# Shaping a nanobody against a histidine phosphatase family protein

We start with a nanobody that sits against a histidine phosphatase family protein from Actinomycetes, using both its CDR loops and a broad stretch of framework.

Target sequence: MTVIHFVQHAEKQSTAGDPGLTEHGHRQAANAAAQFRSLGITNLYSSPLRRALETARPFASATGRTICQDESLRERMNWDGLLARSDFLSDWNRSTRDRDYWPRVGESSRAAGERLRSFVLSVQDIPGLVVVVTHGGVTVDLLRTLLGDDNLPPSLIADGVPPCAITTLDGLQVTSLPFKAPTGRELVARNPNCGPDETTF

Starting nanobody: EVQLVESGGGLVQPGGSLRLSCVGSGRTLSSYVMGWYRQAPGQEPEFLARIWPVGIIEYADSVKGRFTISRDLAKSTVYLQMDYLKPEDTAVYYCNAYDMKTEEYAWGQGTQVTVSS

This is the structural model for those sequences.
């Protein structure tokens, strides 16, 4: 039984082409990788795009695994600068709203989701824990394929997976979503015993 | 809008068990991500467990294997079964309902759990 952790690449630079991580992105990636140091992962995969490879390097260091690049882990659309930025963003938004829309650069949401689903099936014979560094768009496309839009928060579909957020699968079963749940910080006001042992109630 | 009422807290010996209930009113719970949190005095709130509309269940590492979240949609109720309780489990336990579609949420008022010999 293969457990897969999909890790969204860390914060990237905003340039066209194949940008790497920001300085903050490198810190994000290092912090995320530390969580995996003792988990005994068996394989580490990455999209070949620079932002994913740079995110994967701390994981390779923390776990002792070699990065295996896989073309099927690429993002749905990558801006190469030849299409005007406004046209690229228009196509991105349209392909998000309409899963069957094929953008001028890249592929449809449905095709990207099926591509990542095929990757999941291709690694099912690997025993243990697999880590995959990939992209927010294609990860959402996979989740839409597996769960349907009605079972996903609208903001996850619209905004994608946050940097270094983790989506977990066991086989094709989603077992953890990259969800920004309420933290409960407002409960501090309801339970204000921050001082001495005296009861305030 | 959903309103939540927790119950089932109380005093229990170390090693004992409790089952907390969270009853929702106003709406059915089928479209909500339901969760349990706790807060001990002087501590930050801690996520414990959540159950998604599709049945995906997540646990905090601190309670995995001891706590079990479940729901009975017909009764509009979410449960937290707590086994092998320890003194460090002493806290106020809160139920949360997160409307996945509107991304708004509600909290219950909490129920006290005290684990002491």
């Amino acid at each position: 039984m293969t457990v897969i952790h999909f890790v969204q690449h860390a914060e990237k630079q905003s340039t066209a082409g194949d940008p790497g991580l920001t300085e903050h992105g490198h810190r994000q990636a290092a912090n995320a990788a530390a969580q995996f140091r003792s988990l005994g992962i068996t394989n580490l995969y990455s999209s070949p795009l620079r932002r994913a490879l740079e995110t994967a390097r701390p994981f390779a260091s923390a776990t002792g695994r070699t990065i295996c690049q896989d073309e099927s882990l690429r993002e749905r659309m990558n801006w190469d600068g030849l299409l005007a930025r406004s046209d690229f963003l228009s196509d991105w938004n349209r392909s998000t709203r309409d899963r069957d829309y094929w953008p001028r650069v890249g592929e449809s949401s449905r095709a990207a989701g099926e591509r990542l689903r095929s990757f999941v099936l291709s690694v099912q014979d690997i025993p243990g824990l697999v880590v995959v560094v990939t992209h927010g768009g294609v990860t959402v496309d996979l989740l839409r394929t597996l769960l349907g839009d009605d079972n996903l928060p609208p903001s996850l579909i619209a905004d994608g997976v946050p940097p270094c957020a983790i989506t977990t699968l066991d086989g094709l079963q989603v077992t953890s979503l990259p969800f920004k749940a309420p933290t409960g910080r407002e409960l501090v006001a309801r339970n204000p015993n921050c001082g001495p042992d005296e009861t305030t109630f | 809008e959903v309103q939540l009422v927790e119950s089932g807290g109380g005093l229990v010996q170390p090693g004992g068990s409790l089952r907390l209930s969270c009853v929702g009113s106003g709406r059915t719970l089928s479209s909500y991500v339901m969760g349990w949190y706790r807060q001990a005095p002087g501590q930050e709130p801690e996520f414990l467990a959540r159950i998604w509309p599709v049945g995906i269940i997540e646990y905090a590492d601190s309670v995995k294997g001891r706590f079990t979240i479940s729901r009975d949609l017909a009764k509009s109720t979410v449960y937290l079964q707590m086994d092998y309780l320890k003194p460090e489990d002493t806290a106020v336990y809160y139920c949360n309902a997160y409307d996945m579609k509107t991304e708004e949420y509600a909290w219950g008022q909490g129920t006290q759990v005290t684990v002491s010999s």

Every structure and outcome here comes from a computational prediction, and real binding may differ. Numbering runs sequentially along each chain, with no antibody scheme, so the target residues we meet all carry higher numbers than the nanobody's.

CDR2 lies along the target's Val174 to Phe179, a short strand running into a loop. CDR3 covers Asn151 to Ser155 and reaches Pro182, while the framework meets the helix around Leu187. Each round mutates the parent sequence, meaning the best design so far.

## 1. Ile56 to Ser, Tyr98 to Ile

With Ile56 to Ser in CDR2 and Tyr98 to Ile in CDR3, the nanobody is predicted to bind more weakly. In the parent, Ile56 rests on the target's Val174 and Thr175, and Tyr98 on Phe179 and Pro182. The variant has no reliable pose. Both mutations remove packing surface, so either could be responsible.

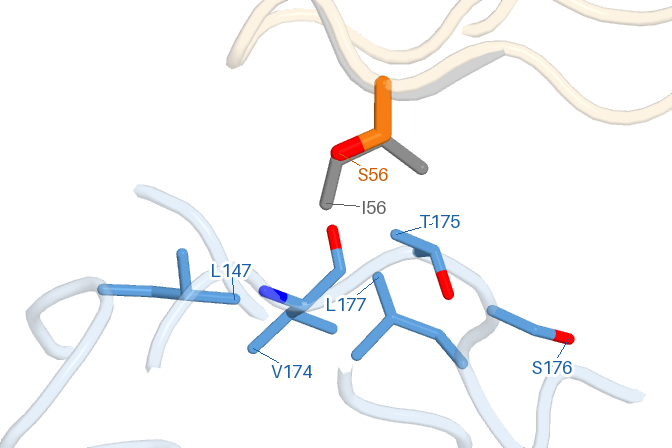
Ile56 to Ser, laid onto the parent's pose, with the old side chain gray, the new one orange and target residues, including Val174 and Thr175, blue. The close-ups each come from a single predicted structure, whose polar contacts are dashed; a bond that most other predictions lack is treated as absent in the text.

## 2. Ile56 to Leu, Glu103 to Asn

Pairing Ile56 to Leu with Glu103 to Asn is inferior by the score. In the parent, CDR3's Glu103 lies against the target's Pro153 and Pro154 and hydrogen bonds to Ser155. Asparagine is shorter and uncharged, and leucine branches differently from isoleucine. Either might spoil the fit, but the pose is too uncertain to tell.

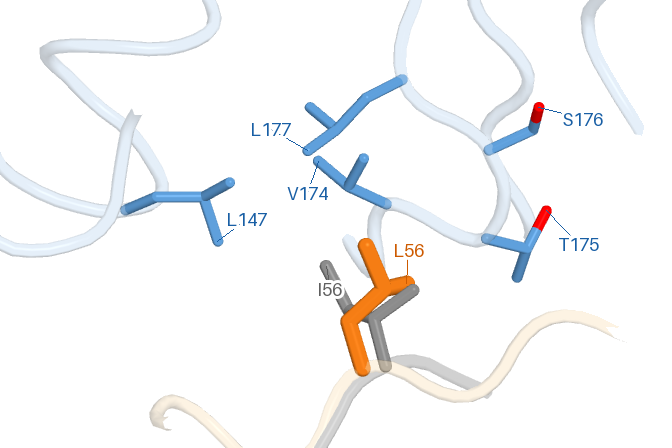
Ile56 to Leu beside the target's Val174, Thr175 and Leu177.

## 3. Trp52 to Tyr, Asn96 to Phe

Trp52 to Tyr in CDR2 and Asn96 to Phe in CDR3 give a design predicted to bind much more tightly. Tyr52 keeps the target's Leu177 and Phe179 but gives up Pro153. Where Asn96 only grazed Pro182, phenylalanine settles against it, a natural pairing of rings.

The pose shifts, and framework Tyr37 gains contacts with Thr183 and Gly184, including a hydrogen bond to the Thr183 backbone. This round cannot divide the credit, and both mutations enter the parent sequence.

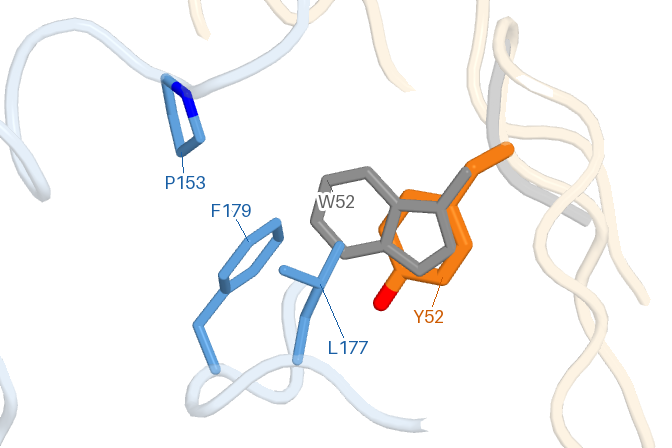
Trp52 to Tyr near the target's Pro153, Leu177 and Phe179.

## 4. Tyr52 to Ser, Val54 to Ala

Predicted binding is much weaker after Tyr52 to Ser and Val54 to Ala. These CDR2 residues cover the target's Leu177 and Phe179, and Asn151, respectively. Shrinking both plausibly leaves too little surface to hold the loop in place, and no dependable pose emerges.

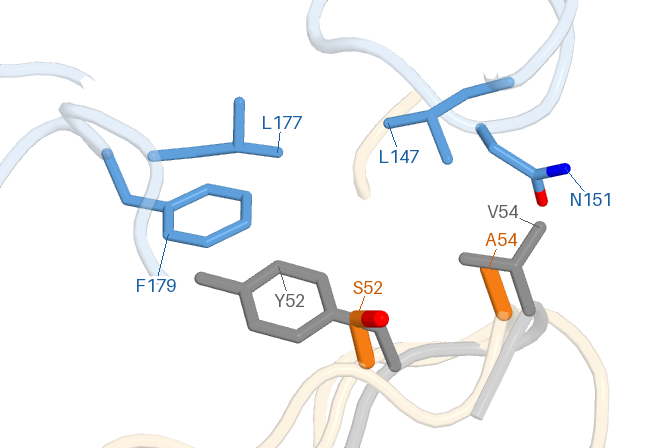
Tyr52 to Ser and Val54 to Ala with the target's Asn151, Leu177 and Phe179.

## 5. Arg50 to Tyr

On its own, Arg50 to Tyr is far inferior by the score. This CDR2 arginine lies along the target's Lys180 and hydrogen bonds to the Ala181 backbone. A rigid ring may be unable to reproduce that arrangement, though without a trustworthy pose we cannot see what tyrosine does.

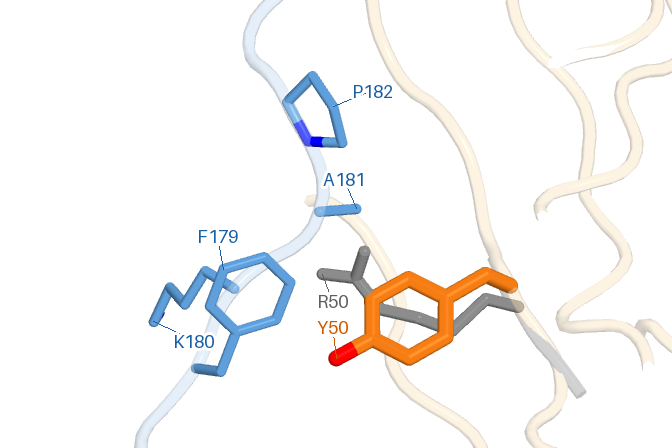
Arg50 to Tyr beside the target's Lys180 and Ala181.

## 6. Arg50 to Glu, Tyr52 to Phe

Combine Arg50 to Glu with Tyr52 to Phe, and the design is predicted to bind much more weakly. Glu50 still bonds to the target's Ala181 backbone but leaves Lys180, despite their opposite charges. Phe52 keeps tyrosine's partners, while Tyr37 loses its bond to Thr183. The contacts only partly explain so large a drop.

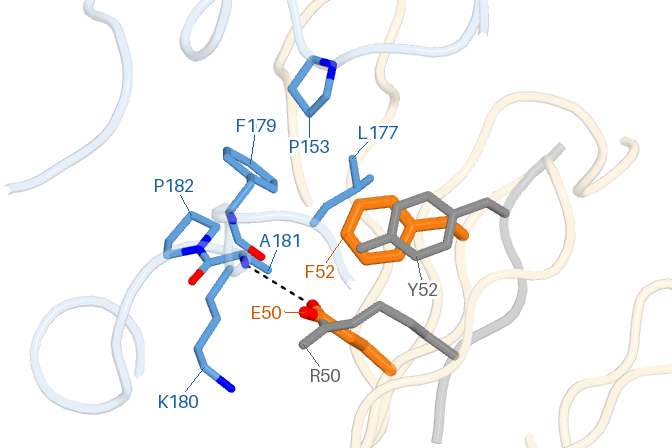
Arg50 to Glu and Tyr52 to Phe along the target's Leu177, Phe179, Lys180 and Ala181.

## 7. Arg50 to Ser, Phe96 to Tyr

Arg50 to Ser with Phe96 to Tyr is inferior by the score. Serine, probably too short to reach, makes no lasting contact with the target. Tyr96 stays on Pro182, but the pose moves and Tyr98 comes away from Ala181. We cannot separate the missing arginine from the added hydroxyl.

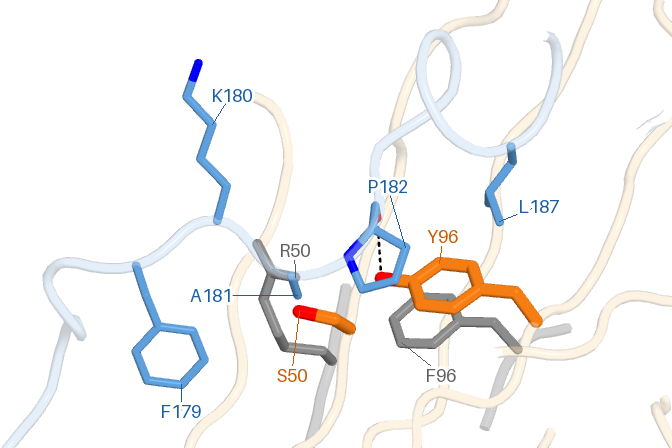
Arg50 to Ser and Phe96 to Tyr near the target's Lys180, Ala181 and Pro182.

## 8. Met100 to Leu

Met100 to Leu, in CDR3, is predicted to bind more tightly. Methionine touches the target's Asn151 and Leu152. Leucine keeps Asn151 and trades Leu152 for Pro153 and Phe179. Its compact, branched shape seems to suit these nonpolar rings, and Leu100 joins the parent sequence.

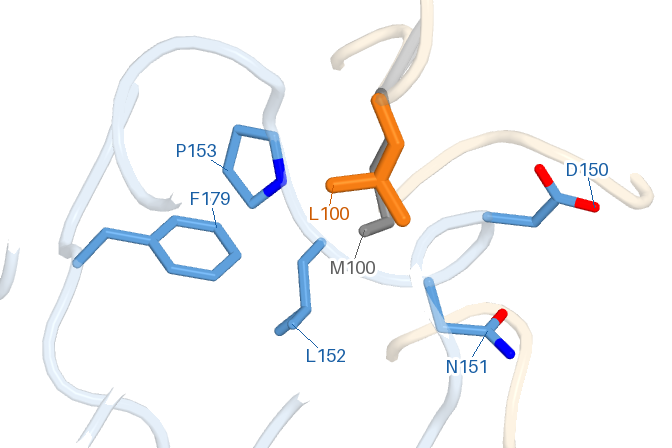
Met100 to Leu among the target's Asn151, Leu152, Pro153 and Phe179.

## 9. Ser31 to Lys

Ser31 to Lys leaves predicted binding essentially unchanged. Neither side chain at this CDR1 position engages the target consistently, so the new charge has no evident partner. The parent keeps serine.

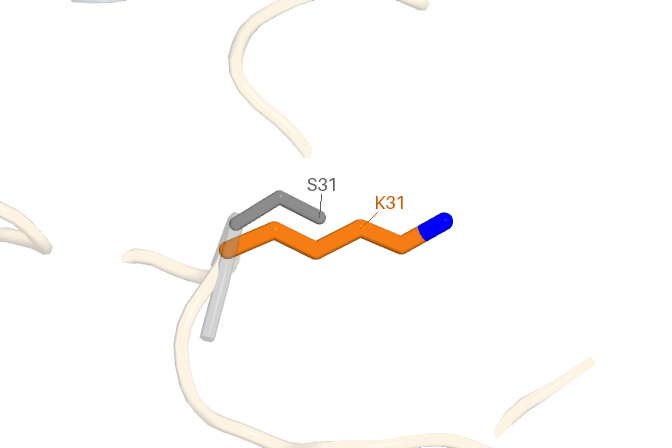
Ser31 to Lys, with no target residue near enough to draw.

## 10. Ser31 to Lys, Tyr52 to Trp

Ser31 to Lys together with Tyr52 to Trp is superior by the score. Lys31 again stays off the target, while the larger tryptophan ring regains Pro153 and keeps Leu177 and Phe179. Tyr98 also picks up Phe179 as Leu100 releases it.

Since lysine alone made no difference, tryptophan probably supplies the gain. That also suggests Phe96 drove round 3. Both mutations are carried forward.

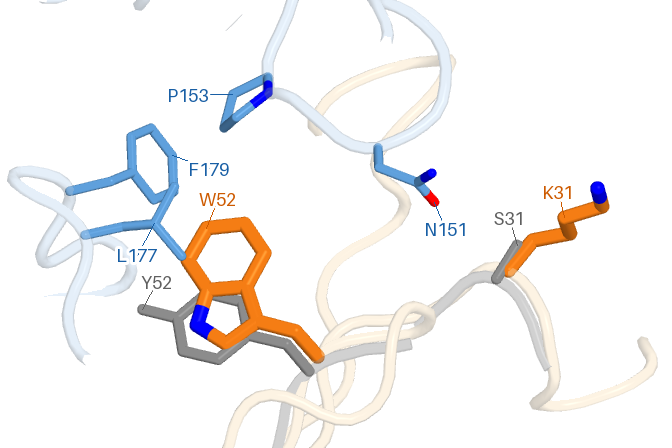
Tyr52 to Trp and Ser31 to Lys, with the target's Pro153, Leu177 and Phe179.

## 11. Arg50 to Val, Phe96 to Leu

The pair Arg50 to Val and Phe96 to Leu is predicted to bind far more weakly. Valine loses the target's Lys180 and Ala181, and leucine only brushes Pro182. The pose changes, taking Tyr37 off Gly184 and Leu187. Two smaller side chains apparently give this target loop too little support.

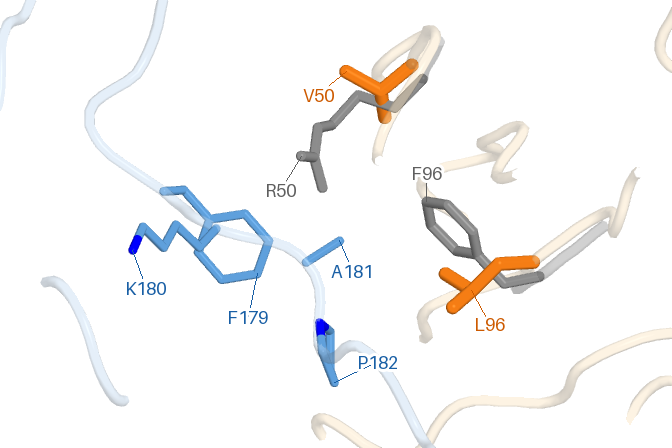
Arg50 to Val and Phe96 to Leu beside the target's Lys180, Ala181 and Pro182.

## 12. Trp52 to Met, Tyr105 to Met

By the score, Trp52 to Met with Tyr105 to Met is greatly inferior. Met52 holds the target's Leu177 and Phe179 but misses Pro153. In CDR3, Met105 keeps Pro182 but has no hydroxyl to preserve tyrosine's hydrogen bond to Glu186. Arg50 also slips from Lys180 and Ala181, so several losses may contribute.

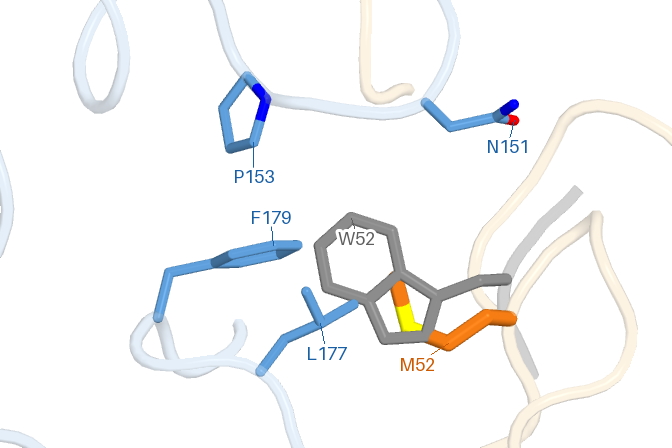
Trp52 to Met near the target's Pro153, Leu177 and Phe179.

## 13. Trp52 to Tyr, Tyr98 to Val

Trp52 to Tyr and Tyr98 to Val make predicted binding much weaker. Position 52 again loses the target's Pro153. Tyr98 spans Phe179, Ala181 and Pro182, whereas valine reaches only the proline, and Arg50 loses its usual partners too. Losing the ring at 98 plausibly adds to the cost of the smaller ring at 52.

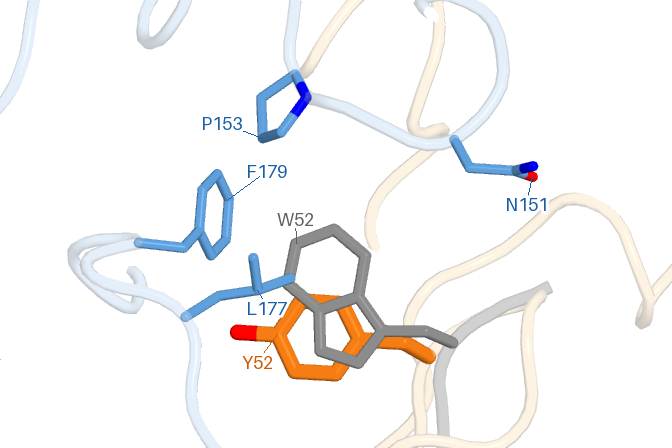
Trp52 to Tyr with the target's Asn151, Pro153, Leu177 and Phe179.

## 14. Ile56 to Thr

Ile56 to Thr, alone, is predicted to bind much more weakly. In this parent, isoleucine nestles among the target's Leu147, Val174, Thr175 and Leu177. Threonine, smaller and polar, retains only Thr175. The nanobody shifts, and Tyr37 loses its bonds to the Pro182 and Thr183 backbone. This hydrophobic patch appears to anchor the whole pose.

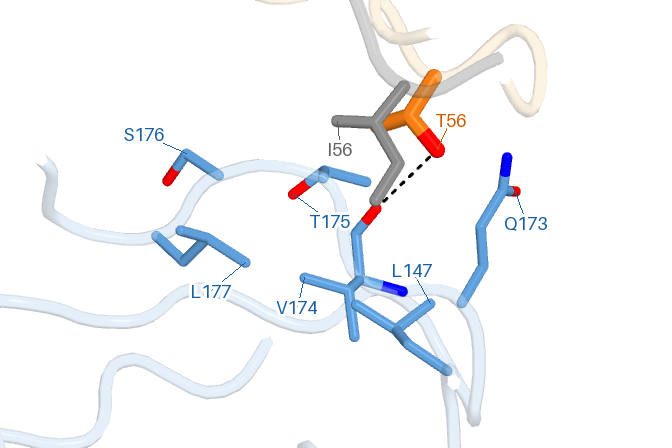
Ile56 to Thr among the target's Leu147, Val174, Thr175 and Leu177.

## 15. Arg50 to Trp, Tyr98 to Phe

Arg50 to Trp with Tyr98 to Phe comes out about level by the score. Tryptophan gives up the backbone hydrogen bond but spreads across the target's Phe179, Lys180 and Ala181, while Phe98 keeps only Phe179. In the shifted pose, Tyr37 bonds to Asn191 in place of Pro182 and Thr183. Gains seem to balance losses, and the parent stays.

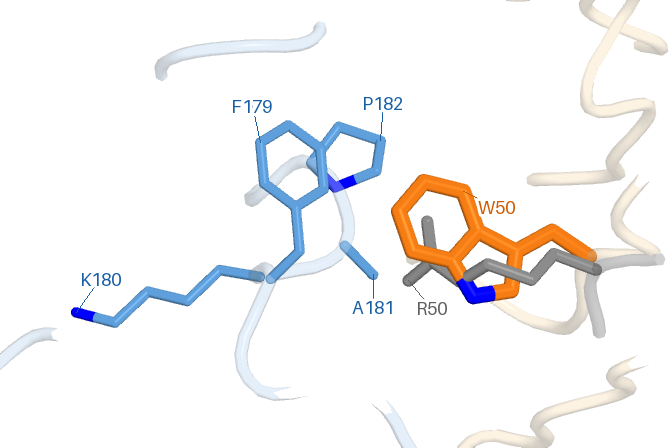
Arg50 to Trp along the target's Phe179, Lys180 and Ala181.

## 16. Arg50 to Leu

With Arg50 to Leu, the nanobody is predicted to bind more weakly. Leucine touches the target's Phe179 but leaves Lys180, and its side chain cannot hydrogen bond to Ala181. Tyr37 loses Thr183 and Gly184, and new framework contacts elsewhere apparently do not compensate.

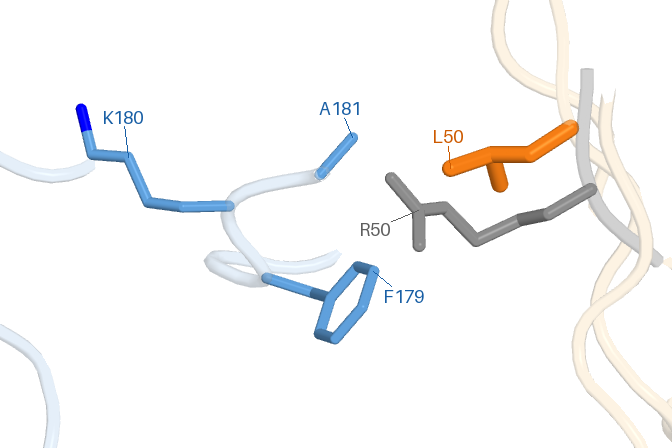
Arg50 to Leu near the target's Phe179, Lys180 and Ala181.

## What this target wants

The best design comes from round 10. It has a confidently modelled interface and is predicted to bind far more tightly than the start.

Final nanobody: EVQLVESGGGLVQPGGSLRLSCVGSGRTLSKYVMGWYRQAPGQEPEFLARIWPVGIIEYADSVKGRFTISRDLAKSTVYLQMDYLKPEDTAVYYCFAYDLKTEEYAWGQGTQVTVSS

It differs by Ser31 to Lys, Asn96 to Phe and Met100 to Leu, with lysine probably a passenger.

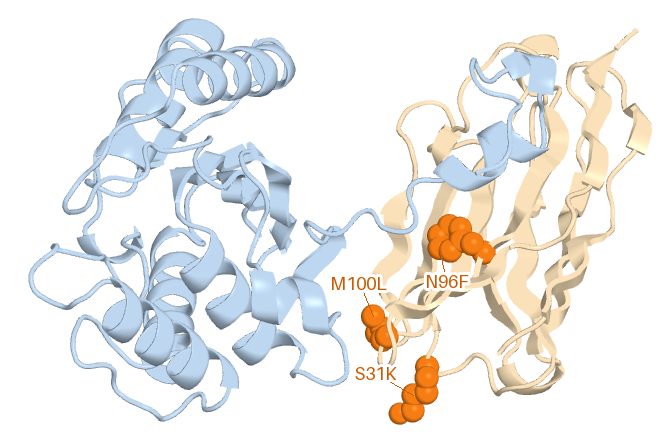
The final complex, with the target pale blue, the nanobody pale orange and side chains that differ from the start as orange spheres.

The predictions favor well-fitted nonpolar side chains: Trp52 across the target's Pro153, Leu177 and Phe179, Ile56 against Leu147 and Val174, Phe96 on Pro182, and Leu100 by Pro153. They also favor a ring at 98, beside Phe179, though that position only changes alongside others.

Around this core, the modelled hydrogen bonds run from Tyr37 and Arg50 to the target's loop backbone, from Glu58 to Ser176, from Glu103 to Ser155 and from Tyr105 to Glu186. Of these nanobody residues, only Arg50 is tested alone. Tryptophan matches it when paired with Phe98, but every other replacement belongs to a design predicted to bind more weakly.

What the predictions disfavor is a small or polar residue at 56, smaller side chains at 52, 96 and 98, and replacements at 50 that lose contact with the target's Lys180.